A nanobody against a Shinella DUF3606 domain-containing protein

The starting design was a 126-residue nanobody (VHH) that sat against a helical surface of a DUF3606 domain-containing protein from unclassified Shinella, mainly through its CDR2 and CDR3 loops. All structures, and every verdict on whether binding rose, fell or held, were computed rather than measured.

Target sequence: MRQRAGSTMGHARLIYSVDEFADRYSLPLDEAADYHRRFGPDRDELDAFMATKAEADANRARLRRWKN

Starting nanobody: QVQLVESGGGSVQAGGSLRLSCAASGNIDSIKVMGWFRQAPGKEREGVAALYRYFDLPYYADSVKGRFTVSLDNAKNTVYLQMNSLKPEDTALYYCAAGLSFRGLNVLDPNQYDYWGQGTQVTVSA

Folding the sequences together gives this model.
Amino acid sequence: MRQRAGSTMGHARLIYSVDEFADRYSLPLDEAADYHRRFGPDRDELDAFMATKAEADANRARLRRWKN
Amino acid sequence: QVQLVESGGGSVQAGGSLRLSCAASGNIDSIKVMGWFRQAPGKEREGVAALYRYFDLPYYADSVKGRFTVSLDNAKNTVYLQMNSLKPEDTALYYCAAGLSFRGLNVLDPNQYDYWGQGTQVTVSA
Repeated sequence: MRQRAGSTMGHARLIYSVDEFADRYSLPLDEAADYHRRFGPDRDELDAFMATKAEADANRARLRRWKN
Repeated sequence: QVQLVESGGGSVQAGGSLRLSCAASGNIDSIKVMGWFRQAPGKEREGVAALYRYFDLPYYADSVKGRFTVSLDNAKNTVYLQMNSLKPEDTALYYCAAGLSFRGLNVLDPNQYDYWGQGTQVTVSA
């Protein structure tokens, strides 16, 4: 029983649910569901997507300041 | 599955400009990042410029920053490399590449890419 639960939890820790993902990144649920459907459910890939999005947002803010 | 076709290479004198194109076809919905790489005779393949598809987030090698611009037309599934102020050291075979994941240590590392074009030659004379 405990071995099966550990294996199940190990698999679950490799993916996000939509709710977990939304909570982790403080996202509106509809936005989290969209990203999860398009790029998930893998945790590492969704984390990489969010890190890339954060860098893109920062770059856009910087470019807006210095643009043209 | 994904096919990449480069065009726009050619010969120019130093100081000139060229625009490379790379049209993607096939299972293009899977593409997360597109990059330009180059290889001169006797040298290792090196990253030139790359762009995350969904974010318009460009990256450039230091040697081309300010001279080259990468851009993407999502409607045509085509990535471009505008090369201005060309130098003889820019002479190389230029490759288009596509990656299927946001995960990676370095977006200018060729090992992060899953599909490659055949290349287009750029020659810059002194």

Numbering runs sequentially along each chain and follows no antibody scheme. In CDR3, binder Phe102 lay among target Phe39, Glu45, Ala48, Phe49 and Thr52. Its backbone and the neighbouring Ser101 hydrogen-bonded to target Glu45, and binder Arg103 formed salt bridges with target Asp44 and Glu45. In CDR2, binder Phe55 rested against target Phe49, Thr52, Lys53 and Ala56, and binder Leu57 against target Glu55, Ala56 and Asn59. Binder Tyr52 touched target Thr52, while binder Tyr59 hydrogen-bonded to target Glu55. Binder Tyr54 and the CDR1 residue Lys32 both leaned on target Phe39. Each trial altered the best design so far, called the parent.

Trial 1 made D114N in CDR3, and the predicted effect was positive. Neither aspartate nor asparagine kept a steady contact with the target, so the contacts did not explain the gain. Removing a negative charge may have suited a loop that approached acidic target residues. The substitution was carried forward.

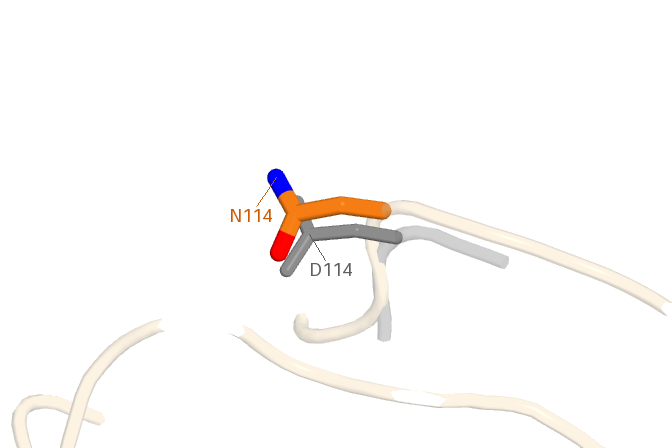
D114N, with the old side chain gray and the new one orange; target residues, blue in the close-ups, are too distant to appear here. In every panel, a dashed line is a polar contact in that particular model; a bond that most other predictions lack is treated as absent in the text.

Trial 2 combined L57N and Y59D in CDR2 with F102Y in CDR3, and predicted affinity fell sharply. The variant could not be placed reliably on the target, and the parent was kept. Asparagine replaced a nonpolar contact residue, aspartate brought a negative charge where tyrosine had bonded to target Glu55, and the ring at binder position 102 gained a hydroxyl. Any of these could have contributed.

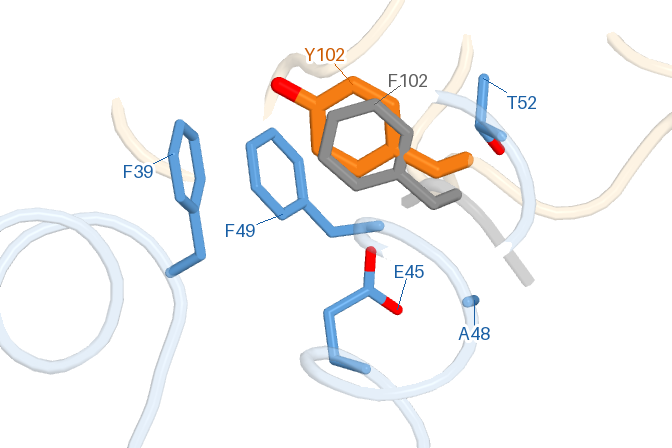
F102Y with target Phe39, Glu45, Ala48, Phe49 and Thr52.

Trial 3 made Y54V, L57F and F102Y, a set strongly disfavored by the calculation and not retained. No dependable binding arrangement emerged. The substitutions shortened the side chain facing target Phe39, enlarged the one facing target Ala56 and made the CDR3 ring more polar, but their effects could not be separated.

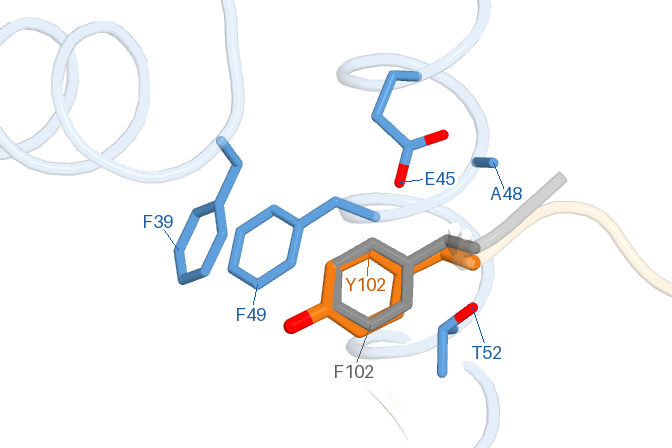
F102Y among target Phe39, Glu45, Ala48, Phe49 and Thr52.

Trial 4 paired K32R in CDR1 with Q112T in CDR3, and predicted affinity stayed about level. Arginine lay against target Phe39 as lysine had, consistent with either long, positively charged side chain suiting an aromatic neighbour. Binder position 112 had no lasting target contact before or after. The parent stayed.

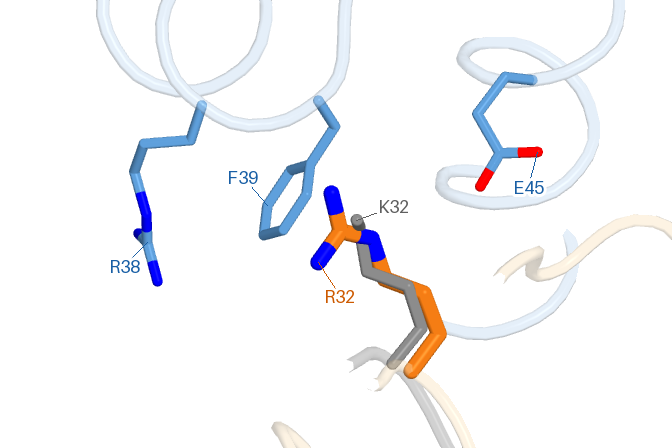
K32R beside target Arg38, Phe39 and Glu45.

Trial 5 introduced F55M and D56E in CDR2 and F102I in CDR3, leaving the design far less likely to bind, by the model. Its position on the target became uncertain, and it was dropped. Binder Asp56 had only grazed target Asn59, whereas both phenylalanines had covered the patch around target Phe49. Losing their broad, flat rings was a plausible cause, though no substitution was isolated.

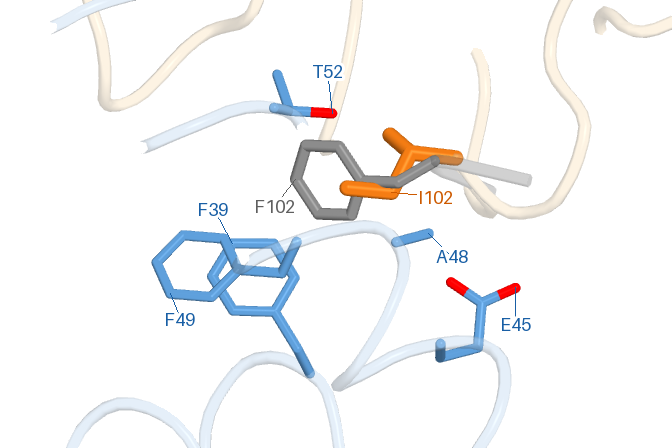
F102I with target Phe39, Glu45, Ala48, Phe49 and Thr52.

Trial 6 made G99R and N106P in CDR3, and predicted affinity rose. Neither position steadily touched the target before or after, and elsewhere the hydrogen bond from binder Tyr59 to target Glu55 disappeared. Replacing glycine and introducing proline both restrict a backbone, so the pair may have steadied the loop carrying binder Phe102. Both substitutions entered the parent.

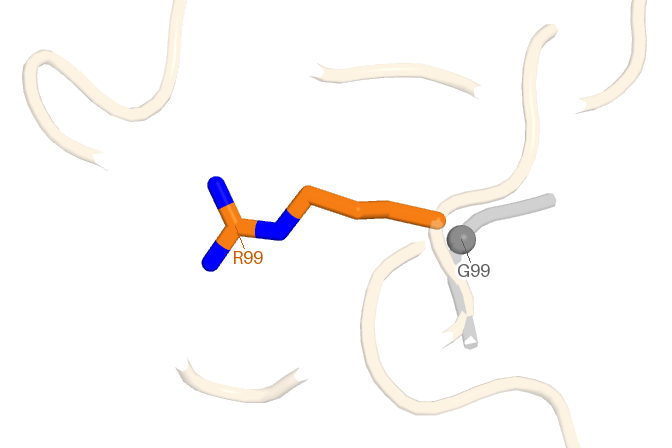
G99R, with no target residue near enough to be drawn.

Trial 7 tested K32R alone, and the predicted effect was neutral. Arginine again took over lysine's contact with target Phe39, suggesting that the two were interchangeable at this CDR1 position. The parent kept its lysine.

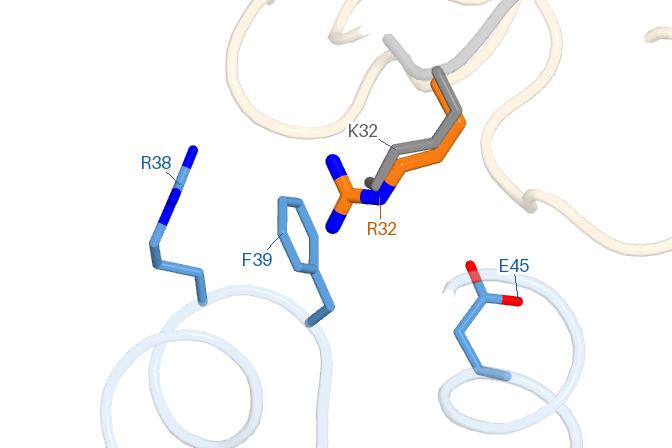
K32R with target Arg38, Phe39 and Glu45.

Trial 8 changed adjacent CDR2 residues through Y54H and F55Y, with a strongly negative predicted effect. Histidine preserved the contact with target Phe39. Binder Tyr55 kept phenylalanine's neighbours and added hydrogen bonds to target Thr52 and the backbone of target Phe49 and Lys53. Those bonds may not have repaid the cost of taking a hydroxyl out of water, although histidine could also have been responsible. Neither substitution was kept.

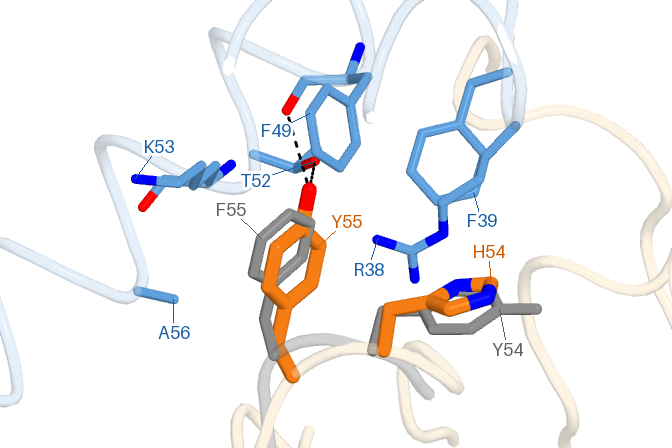
F55Y and Y54H with target Arg38, Phe39, Phe49, Thr52, Lys53 and Ala56.

Trial 9 made Y52K in CDR2, and predicted affinity dropped steeply. Lysine still touched target Thr52 and now hydrogen-bonded to it. Binder Tyr59 regained its bond to target Glu55, while binder Phe102 stopped packing against target Glu45. A flexible, charged chain was apparently a poor replacement for the aromatic ring, despite the added hydrogen bonds. The parent was unchanged.

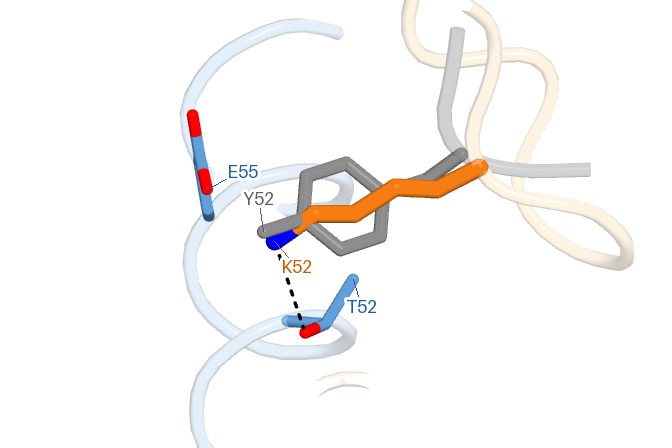
Y52K beside target Thr52 and Glu55.

Trial 10 made Y54I in CDR2, which was neither favored nor disfavored by the calculation. Isoleucine met target Phe39 as tyrosine had, suggesting that this contact needed neither a ring nor a hydroxyl. Tyrosine stayed in the parent.

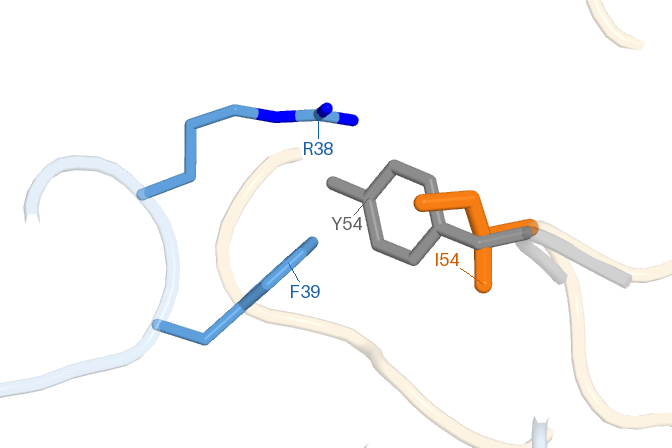
Y54I beside target Arg38 and Phe39.

Trial 11 combined Y52H and D56G in CDR2 with S101N in CDR3, and the design was much less likely to bind, by the model. No reliable complex was obtained, and the set was discarded. Histidine altered the ring facing target Thr52, asparagine replaced the serine bonded to target Glu45, and glycine may have loosened CDR2 at a position with no steady target contact. Which mattered most was unresolved.

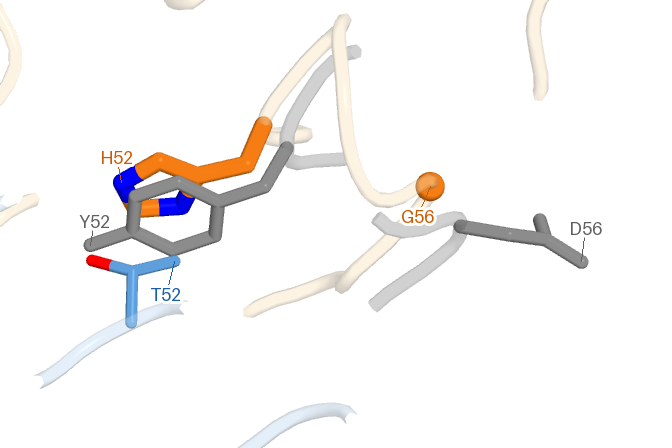
Y52H and D56G with target Thr52.

Trial 12 made P58N in CDR2 with S101Y and F102Y in CDR3, and the predicted effect was negative. Binder position 58 lost its faint contact with target Asn59, and binder Tyr101 lay against target Glu45 without serine's hydrogen bond. Binder Tyr102 kept the old contacts and also reached target Thr52. Elsewhere, binder Arg103 gained a backbone hydrogen bond to target Glu45, and binder Tyr54 left target Phe39. The parent stayed. Every variant containing F102Y had fared worse, but always with other substitutions present.

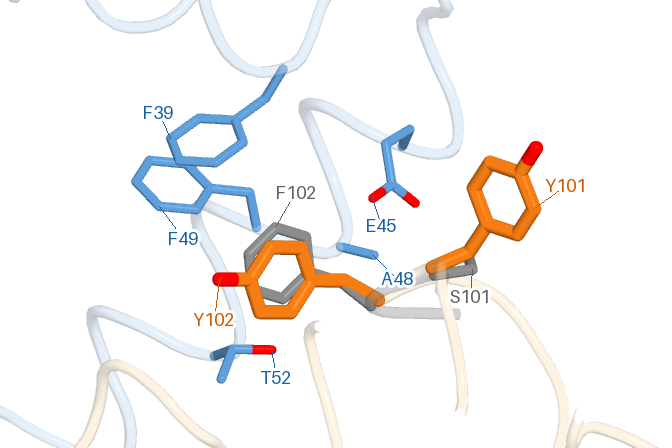
F102Y and S101Y with target Phe39, Glu45, Ala48, Phe49 and Thr52.

Trial 13 brought together K32R in CDR1, R53T in CDR2 and L100V in CDR3, and was favored by the calculation. Binder Arg32 held the contact with target Phe39, binder position 53 had no steady contact either way, and valine gave up leucine's glancing touch on target Glu45. The unchanged binder Tyr54 now also reached target Phe49, hinting that the loops had settled differently. Since K32R alone had been neutral, the gain probably involved the other substitutions or the combination. All three were carried forward.

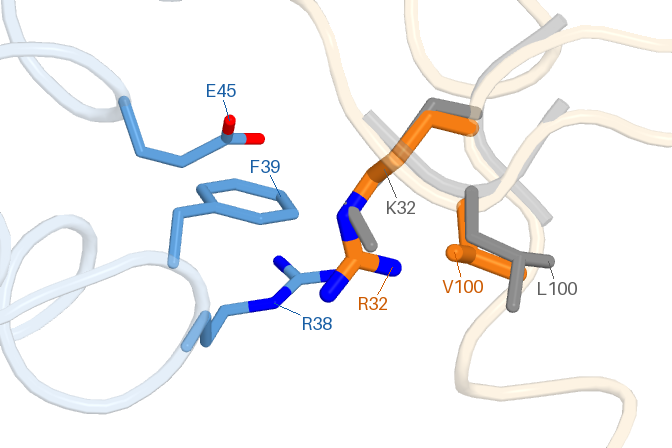
K32R and L100V with target Arg38, Phe39 and Glu45.

Trial 14 paired Y52N with F55Y in CDR2, and predicted affinity fell greatly. The variant found no well-defined seat on the target and was not kept. In the parent, both rings had touched target Thr52, and binder Phe55 also had a backbone hydrogen bond to target Arg60. Removing one ring while making the other more polar may have undermined this shared surface.

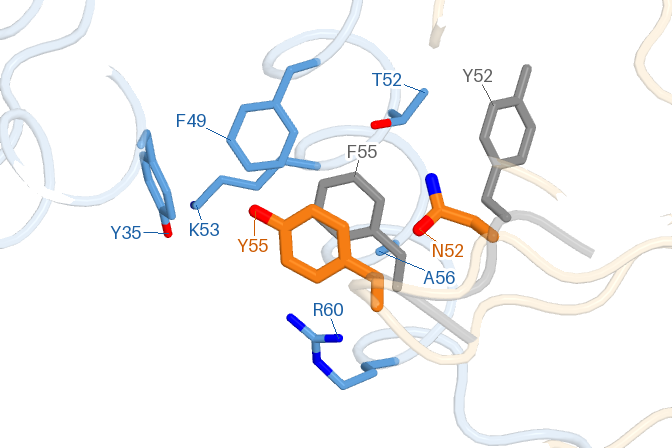
F55Y and Y52N with target Tyr35, Phe49, Thr52, Lys53, Ala56 and Arg60.

Trial 15 made Y54N in CDR2 and S101V in CDR3, leaving predicted affinity essentially unchanged. Asparagine retained the contact with target Phe39 but not Phe49, and valine rested against target Glu45 in place of serine's hydrogen bond. Binder Arg103 moved its salt bridge from target Asp44 to Asp42 and gained a backbone hydrogen bond to target Glu45, which may have offset the losses. The parent was retained.

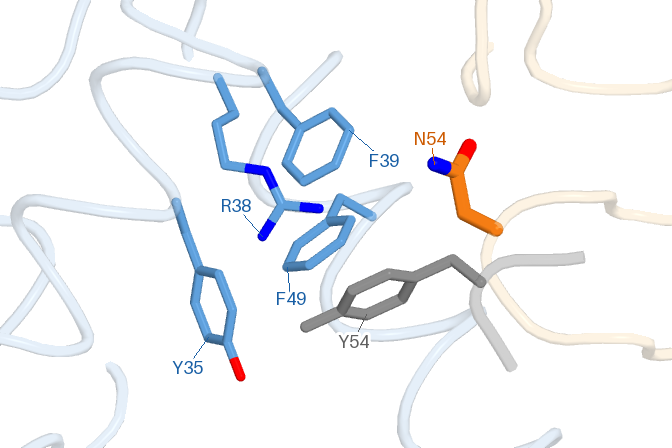
Y54N with target Tyr35, Arg38, Phe39 and Phe49.

Trial 16 introduced Y54M and Y59W in CDR2, and the pair was disfavored by the calculation. Methionine still met target Phe39 and Phe49, and tryptophan lay against target Glu55, which tyrosine had only brushed. These contacts did not explain the decline. The tolerance seen at binder position 54 cast some suspicion on the bulky tryptophan, but it was not tested alone. Neither substitution was adopted.

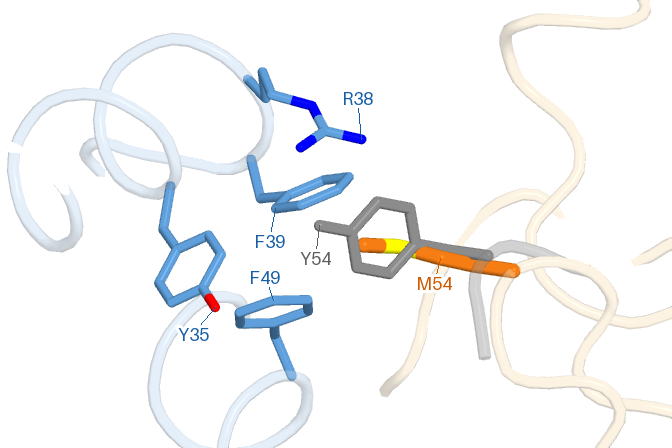
Y54M with target Tyr35, Arg38, Phe39 and Phe49.

Trial 17 made R32S in CDR1 and F55I in CDR2, and the predicted effect was large and negative. Serine scarcely reached target Phe39, and isoleucine kept most of phenylalanine's contacts but lost target Ala56. Binder Leu57 came away from target Glu55 and Asn59, and binder Phe102 lost its packing with target Glu45. Meanwhile binder Asp29 formed salt bridges with target Arg37 and Arg38, and binder Tyr54 reached target Tyr35. The nanobody seemed to have shifted, exchanging useful packing for less valuable contacts. The parent stayed.

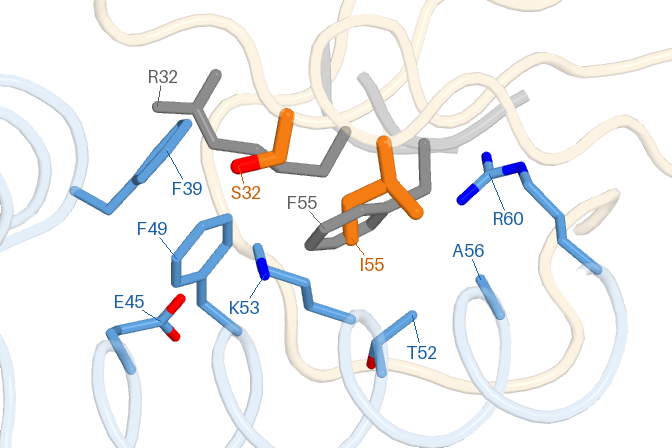
F55I and R32S with target Phe39, Glu45, Phe49, Thr52, Lys53, Ala56 and Arg60.

Trial 18 tested F55Y alone, and the design was far less likely to bind, by the model. Tyrosine preserved phenylalanine's contacts and added a hydrogen bond to the backbone of target Phe49, while binder Tyr54 gained one to target Arg38. Here the loss could be traced to a single added hydroxyl. It may have crowded a snug site, or gained too little from a helix backbone already engaged in its own hydrogen bonds. Phenylalanine was kept.

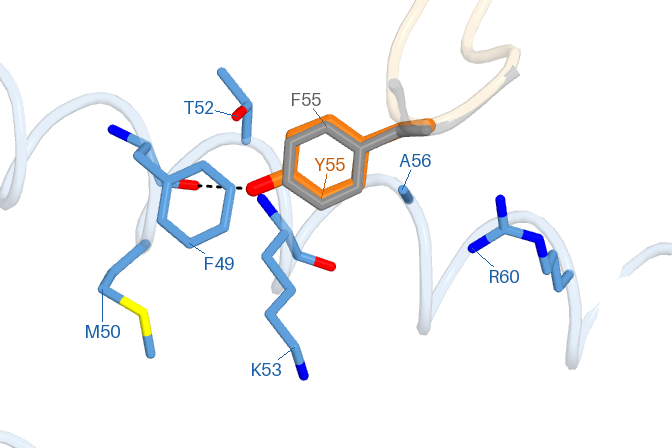
F55Y with target Phe49, Met50, Thr52, Lys53, Ala56 and Arg60.

The best design overall came from trial 13 and carried K32R, R53T, G99R, L100V, N106P and D114N. The calculation favored it strongly over the start and modelled its interface with confidence. Of the substituted residues, only Arg32 steadily touched the target, so the gains probably arose indirectly, through loop shape or charge.

Final nanobody: QVQLVESGGGSVQAGGSLRLSCAASGNIDSIRVMGWFRQAPGKEREGVAALYTYFDLPYYADSVKGRFTVSLDNAKNTVYLQMNSLKPEDTALYYCAARVSFRGLPVLDPNQYNYWGQGTQVTVSA

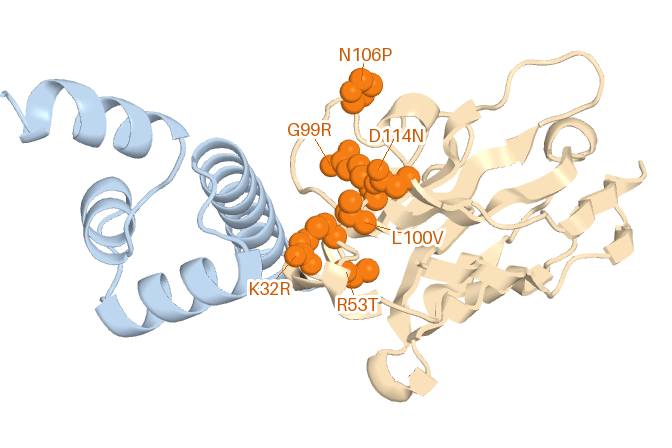
The whole final complex, with the target pale blue, the binder pale orange and the side chains that differ from the start as orange spheres.

For this target, the predictions favored aromatic rings laid across the helical surface. Binder position 55 was best served by phenylalanine against target Phe49, Thr52, Lys53 and Ala56, and binder position 52 by tyrosine against target Thr52. They also favored keeping binder Phe102 among target Phe39, Ala48 and Phe49, and binder Leu57 beside target Ala56, although that evidence came only from combined substitutions. The acidic patch at target Asp44 and Glu45 was met by CDR3 hydrogen bonds and the positive charge of binder Arg103, which was never varied.

Other binder positions allowed more freedom. Position 32 accepted lysine or arginine against target Phe39, position 54 accepted isoleucine, and Asn54 was tolerated together with Val101. The predictions argued most clearly against tyrosine at binder position 55 and lysine at 52, and more broadly against trading well-fitted rings for extra hydrogen bonds or salt bridges. They favored leaving the contact core intact and adjusting the loop residues around it.